Mutating a minibinder against a Streptomyces nucleic acid-binding protein

The target is a nucleic acid-binding protein from Streptomyces, or possibly one domain of it.

Target sequence: MAETYDFPGDLLAGQEELHQVRAELSALLRRLPWSVEPLDGFSDDNGWRKIERPASPGWDDDEQAEVEKLRQREHELAVFVSTHRYWAGFTGGDRVHARSRLKHAHKGPEESP

Starting binder sequence: MSREEAIEELLELTKGSGEANKAVKKAVKSGEYDYLWNMYIHLNPDLSEEEKEEIFEILIGEQ

Predicted structure:
Amino acid sequence: MAETYDFPGDLLAGQEELHQVRAELSALLRRLPWSVEPLDGFSDDNGWRKIERPASPGWDDDEQAEVEKLRQREHELAVFVSTHRYWAGFTGGDRVHARSRLKHAHKGPEESP
Amino acid sequence: MSREEAIEELLELTKGSGEANKAVKKAVKSGEYDYLWNMYIHLNPDLSEEEKEEIFEILIGEQ
């Protein structure tokens, strides 16, 4: 590793939780019906929109509440990370680079022997 | 790509269903971009996982 940053533990934990919450939100949204409201499926056949979409039963109250909970937590964490006082010690490009390094700490960095 | 471009694509993809088109407009009006991403990935099944993550950041990561 050519560059290392000494991220505070709460910033690291916040970024890690943000990644986890985003992954959970993404996974939940992928398995939920394609629309929050009940809608008929797509079988539009005008030659360039041959799409087979099953009817959406909509999301029930528990599903909507879970999405809202994850979205609220995601927002709180994003604000916490972006407004952390650690960044006050950086200028311009250094801050951008440090933030990028923090974001990528959770994406499975290279594990090269 | 921008949030507006992603929304415009959704409106185009849902043109064939007045109810779906209304649902997109309602989510935009309410600021419910997680609903938009959910629709976007289901209506664009050919997206790679990397592309899905990129759109996630565009729609949900920007407020």

All structures and binding outcomes here are computed predictions, and none has been measured.

1. The first variant makes Y35->F and H42->L in the binder's third helix, and predicted binding is far weaker. Originally, Y35 rests against target V36 and W59, while H42 hydrogen-bonds to the backbone of target R30 and L32. Leucine's side chain cannot make those bonds, a plausible cost, although the variant has no reliable placement on the target to check this against.

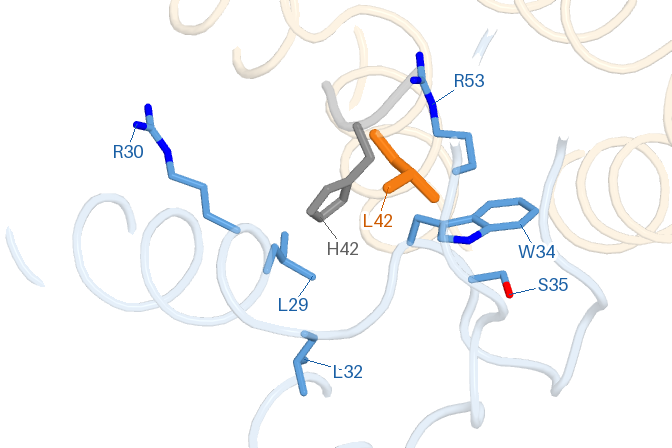
H42->L overlaid on the earlier pose, with the old side chain gray, the new one orange, and target residues including R30, L32 and W34 blue. In every panel, a dashed line is a polar contact in that particular model; a bond that most other predictions lack is treated as absent in the text.

2. With A20->I and N38->E, predicted affinity decreases sharply. Binder A20 sits against target W34, and N38 hydrogen-bonds to the backbone of target L29 and P33. The new contacts are uncertain, but isoleucine may crowd the tryptophan, and glutamate cannot donate hydrogen bonds as asparagine does.

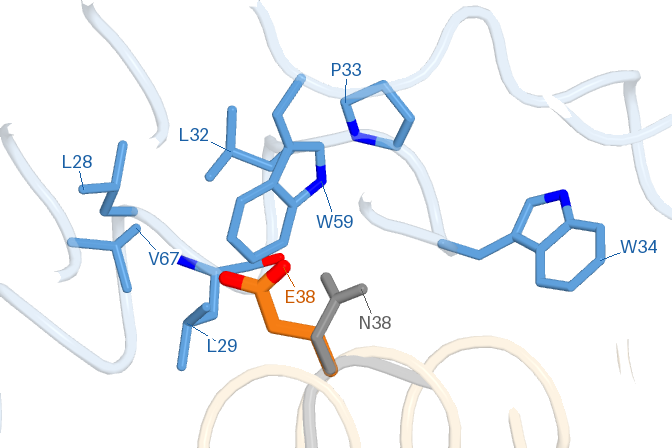
N38->E overlaid on the earlier pose, near target L29, P33 and W59.

3. Combining K15->Y, A20->P and K26->Q is expected to hurt binding. Binder K15 has no steady partner, but K26 forms a salt bridge with target E37 that neutral glutamine cannot keep. Proline might also distort the second helix where it meets target W34, though no dependable pose emerges.

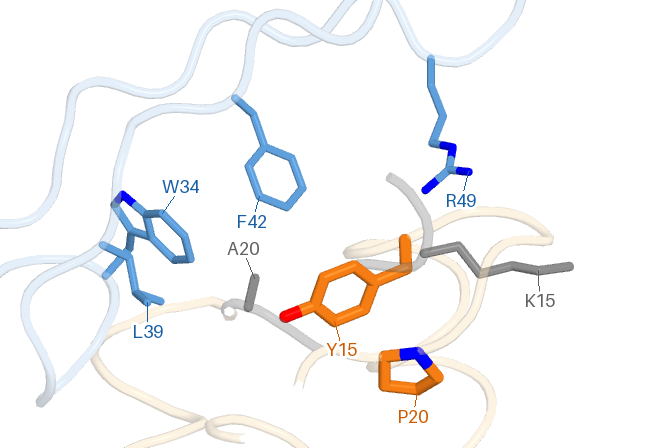
A20->P and K15->Y on the earlier pose, with target W34, F42 and R49.

4. E12->R, N44->R and E49->P leave predicted binding about the same. Binder position 12 goes from grazing target W48 to grazing D44, and position 44 has no steady contact either way. Proline removes the salt bridge from binder E49 to target R30, which suggests that this pair is dispensable. The starting sequence remains the working design.

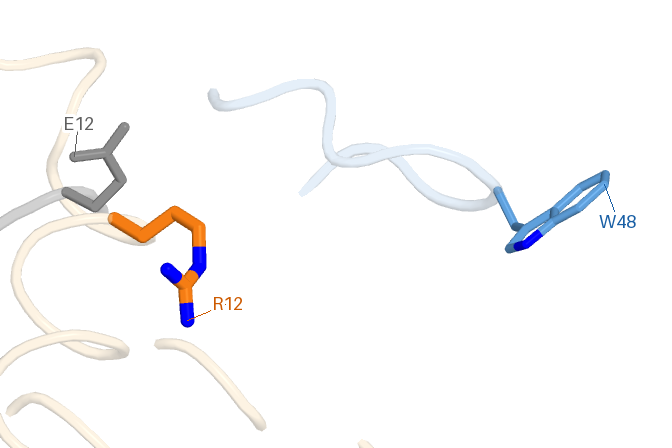
E12->R beside target W48.

5. The variant with K26->N, H42->Y and P45->D is predicted to bind worse. Its placement is unclear, but it gives up the charge that pairs with target E37 and replaces a proline that brushes target R53. Tyrosine may also be too long to reproduce histidine's bonds to the target backbone.

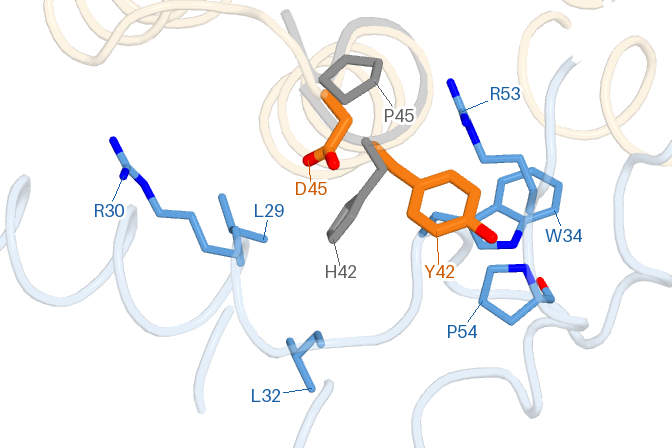
H42->Y and P45->D on the earlier pose, near target R30, W34 and R53.

6. Together, S17->Q, A20->E and Q63->G are predicted to diminish binding greatly. Binder S17 and A20 are small residues lying against target F42 and W34, while Q63 has no lasting contact. Longer polar side chains may fit poorly against those aromatic rings, but the new arrangement is unresolved.

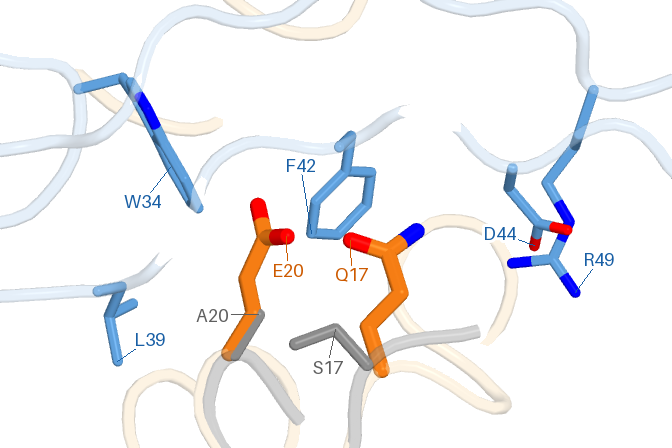
A20->E and S17->Q superimposed on the earlier pose, with target W34, L39 and F42.

7. Predicted affinity decreases steeply with D34->S, L43->R and N44->F. In the working design, D34 touches target R71 and L43 lies along target R53. An arginine at 43 would bring two positive charges together, which could explain why the variant finds no convincing position.

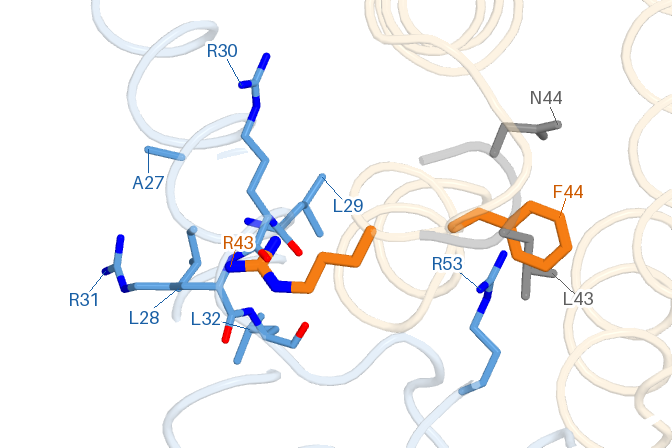
L43->R and N44->F on the earlier pose, near target R30, R31 and R53.

8. W37->Y with H42->S makes predicted binding weaker. Binder W37 covers target S26 and L29, and tyrosine would keep a ring there. Serine is probably too short to reach the target backbone as histidine does, but the pose is uncertain and the two effects cannot be separated.

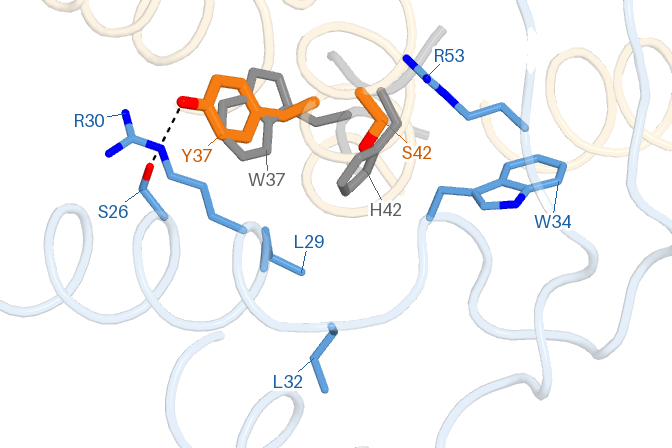
H42->S and W37->Y with target S26, L29, R30 and W34.

9. Pairing G16->S with L43->R is expected to hurt badly. Binder G16 only skims target D44, and the variant's own contacts cannot be trusted. A second large drop involving L43->R fits repulsion by target R53, although losing a flexible loop glycine could matter too.

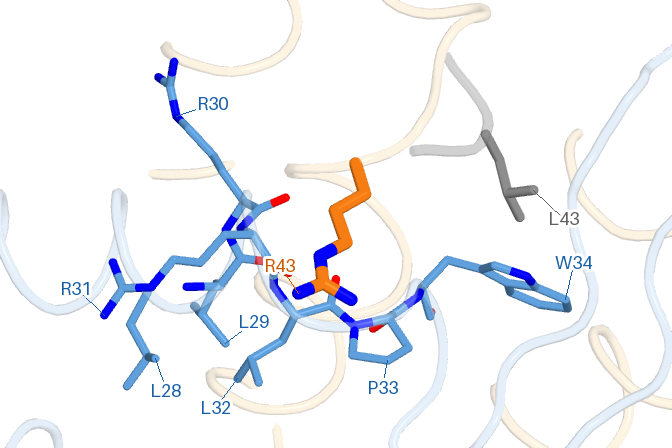
L43->R overlaid on the earlier pose, beside target residues L28 through W34.

10. With L13->A and W37->F, the design is predicted to bind worse. Binder L13 lightly contacts target F42 and R49, while W37 meets S26 and L29. Both replacements are smaller and may offer less contact surface, though there is no firm pose to confirm it. The working design is still the starting sequence.

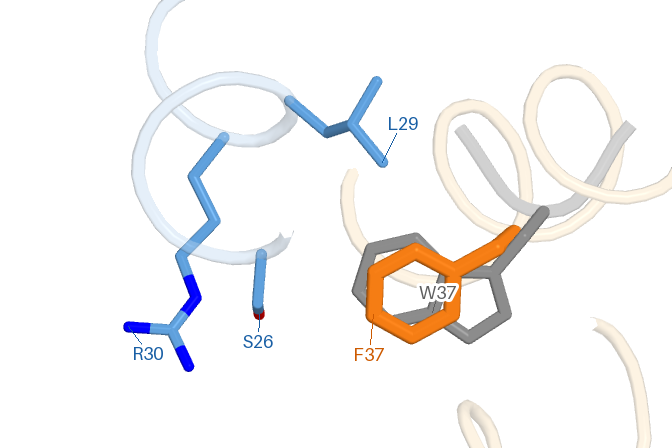
W37->F near target S26, L29 and R30.

11. Y35->I and W37->Y are predicted to boost binding greatly. Binder I35 keeps the contact with target V36 and gives up W59. Y37 stays against target L29 and adds a hydrogen bond to S26, so it plausibly suits a patch that is part greasy and part polar. Elsewhere, binder H42 loses a backbone hydrogen bond to target R53. Neither mutation can be credited alone, but the result suggests that H42->S was the liability in variant 8. Both mutations enter the working design.

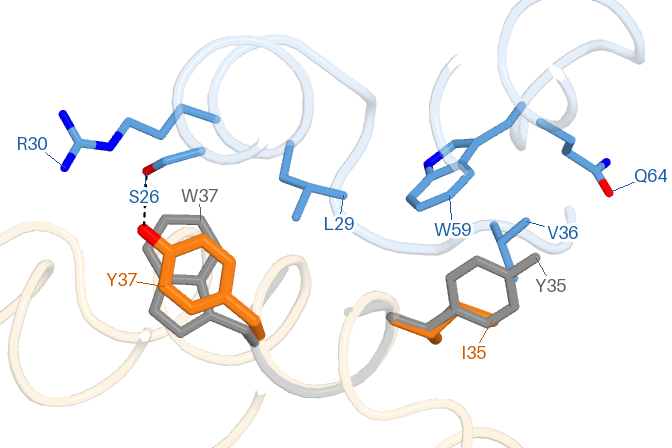
W37->Y and Y35->I with target S26, L29, V36 and W59.

12. On this new background, T14->L, N38->I and H42->E make predicted binding much weaker. Binder T14 merely brushes target F42, whereas N38 and H42 between them hydrogen-bond to the target backbone at L29, R30, L32 and P33. Neither isoleucine nor charged glutamate has a side-chain donor, a likely reason that no clear pose remains.

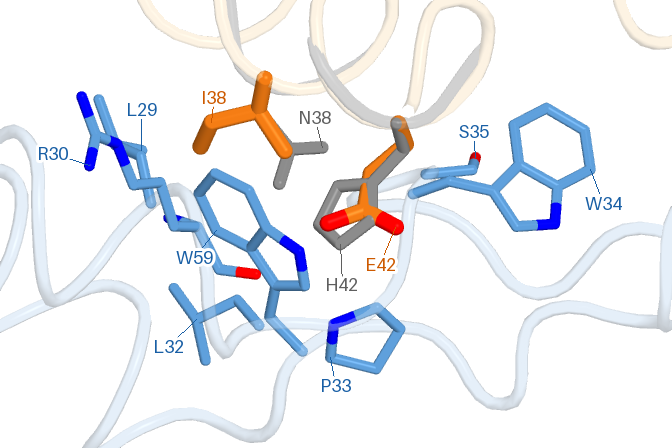
H42->E and N38->I on the earlier pose, with target L29, R30, L32 and P33.

13. N38->M plus E57->A is predicted to bind far worse. Methionine lacks the amide that engages target L29 and P33, and alanine lacks the charge that paired with target R22 in the starting design. With the new geometry in doubt, either loss could be responsible.

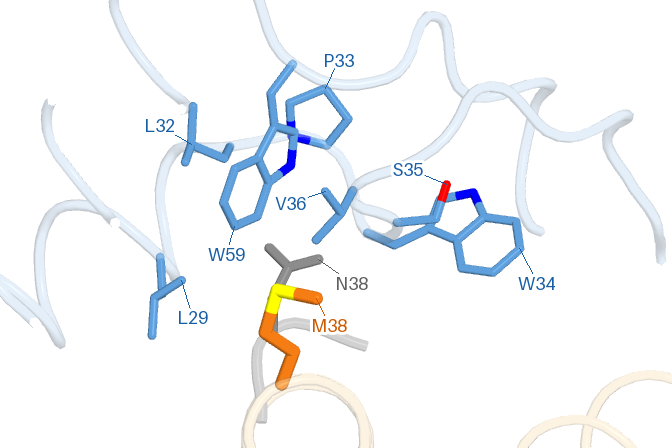
N38->M among target L29, P33, W34 and W59.

14. Predicted affinity is essentially unchanged by G16->A and E50->K. Binder G16 grazes target F42 and S43, whereas alanine settles against D44, and position 50 has no steady partner in either form. Nearby contacts shift both ways: binder L13 gains target I51, for example, while L43 loses its backbone hydrogen bond to target R53. These shifts may cancel, and neither mutation is kept.

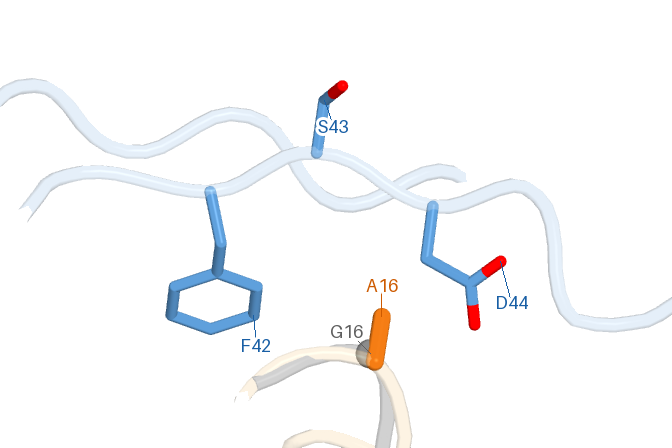
G16->A beside target F42, S43 and D44.

15. With E5->D, N21->R and I41->V, predicted affinity increases. Binder positions 5 and 21 have no consistent target contact before or after, and valine rests against target R30 as isoleucine did. Binder Y37 now also nestles against target S26 and E57 gains a salt bridge to target K103, while H42 loses its bond to target L29. The smaller valine may let the helix settle differently, but the contacts do not single out a cause. All three mutations join the working design.

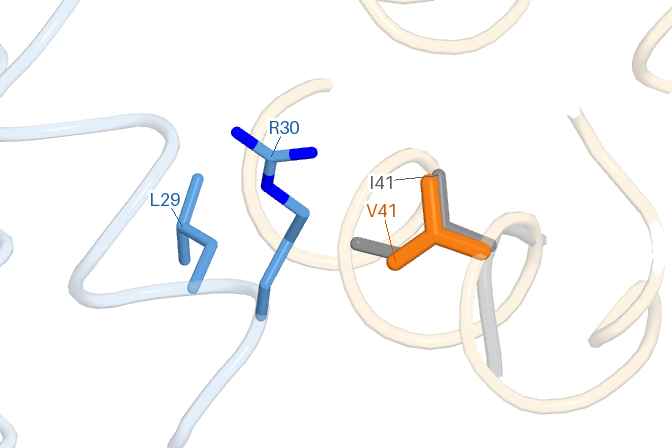
I41->V next to target L29 and R30.

16. S17->F and V41->T are predicted to diminish binding severely. Binder F17 keeps serine's contact with target F42 and adds D44, while T41 still touches target R30. The backbone hydrogen bond to target R53 passes from binder L43 to H42. These modest changes do not explain the drop, though a bulky ring in the loop or a polar group at 41 might be costly. Both mutations are left behind.

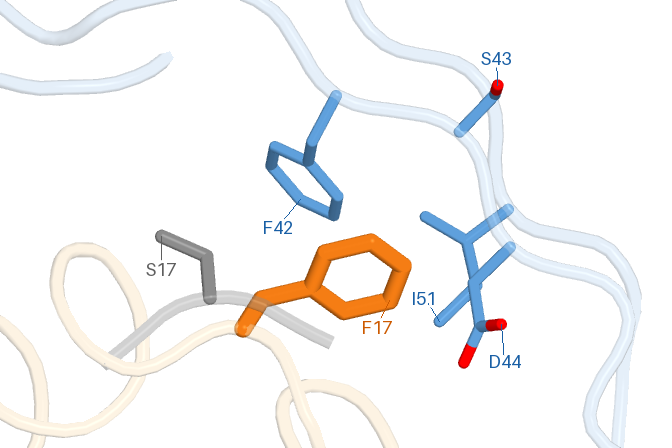
S17->F with target F42, S43, D44 and I51.

The best design overall is variant 15, which carries E5->D, N21->R, Y35->I, W37->Y and I41->V. Its predicted binding is far stronger than that of the starting design, and its interface is modelled with confidence.

Final binder sequence: MSREDAIEELLELTKGSGEARKAVKKAVKSGEYDILYNMYVHLNPDLSEEEKEEIFEILIGEQ

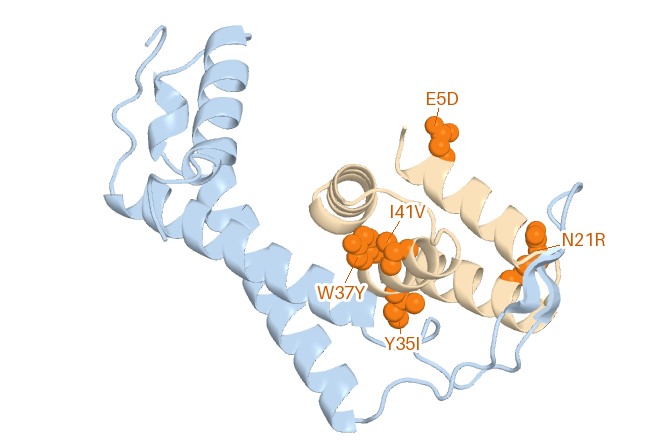
The whole final complex, with the target pale blue, the binder pale orange, and side chains that differ from the start as orange spheres.

The predictions favor a binder whose third helix lies along target S26 to V36 and hydrogen-bonds to the exposed backbone there. Binder N38 and H42 supply those bonds. Every variant replacing either is predicted to bind worse, although each also carries other mutations. Around them, the favored combination is tyrosine at 37 for target S26 and L29, with branched hydrophobic residues at 35 and 41 for target V36 and R30.

Farther out, the predictions favor small residues at binder 17 and 20 against target F42 and W34, and leucine at 43 along target R53. Salt bridges link binder K26, E49 and E57 to target E37, R30 and K103, respectively, though the E49 pair appears optional. The changes to avoid, on this evidence, are bulk at 17 or 20, a positive charge at 43 and, most consistently, replacing the hydrogen-bonding side chains at 38 and 42.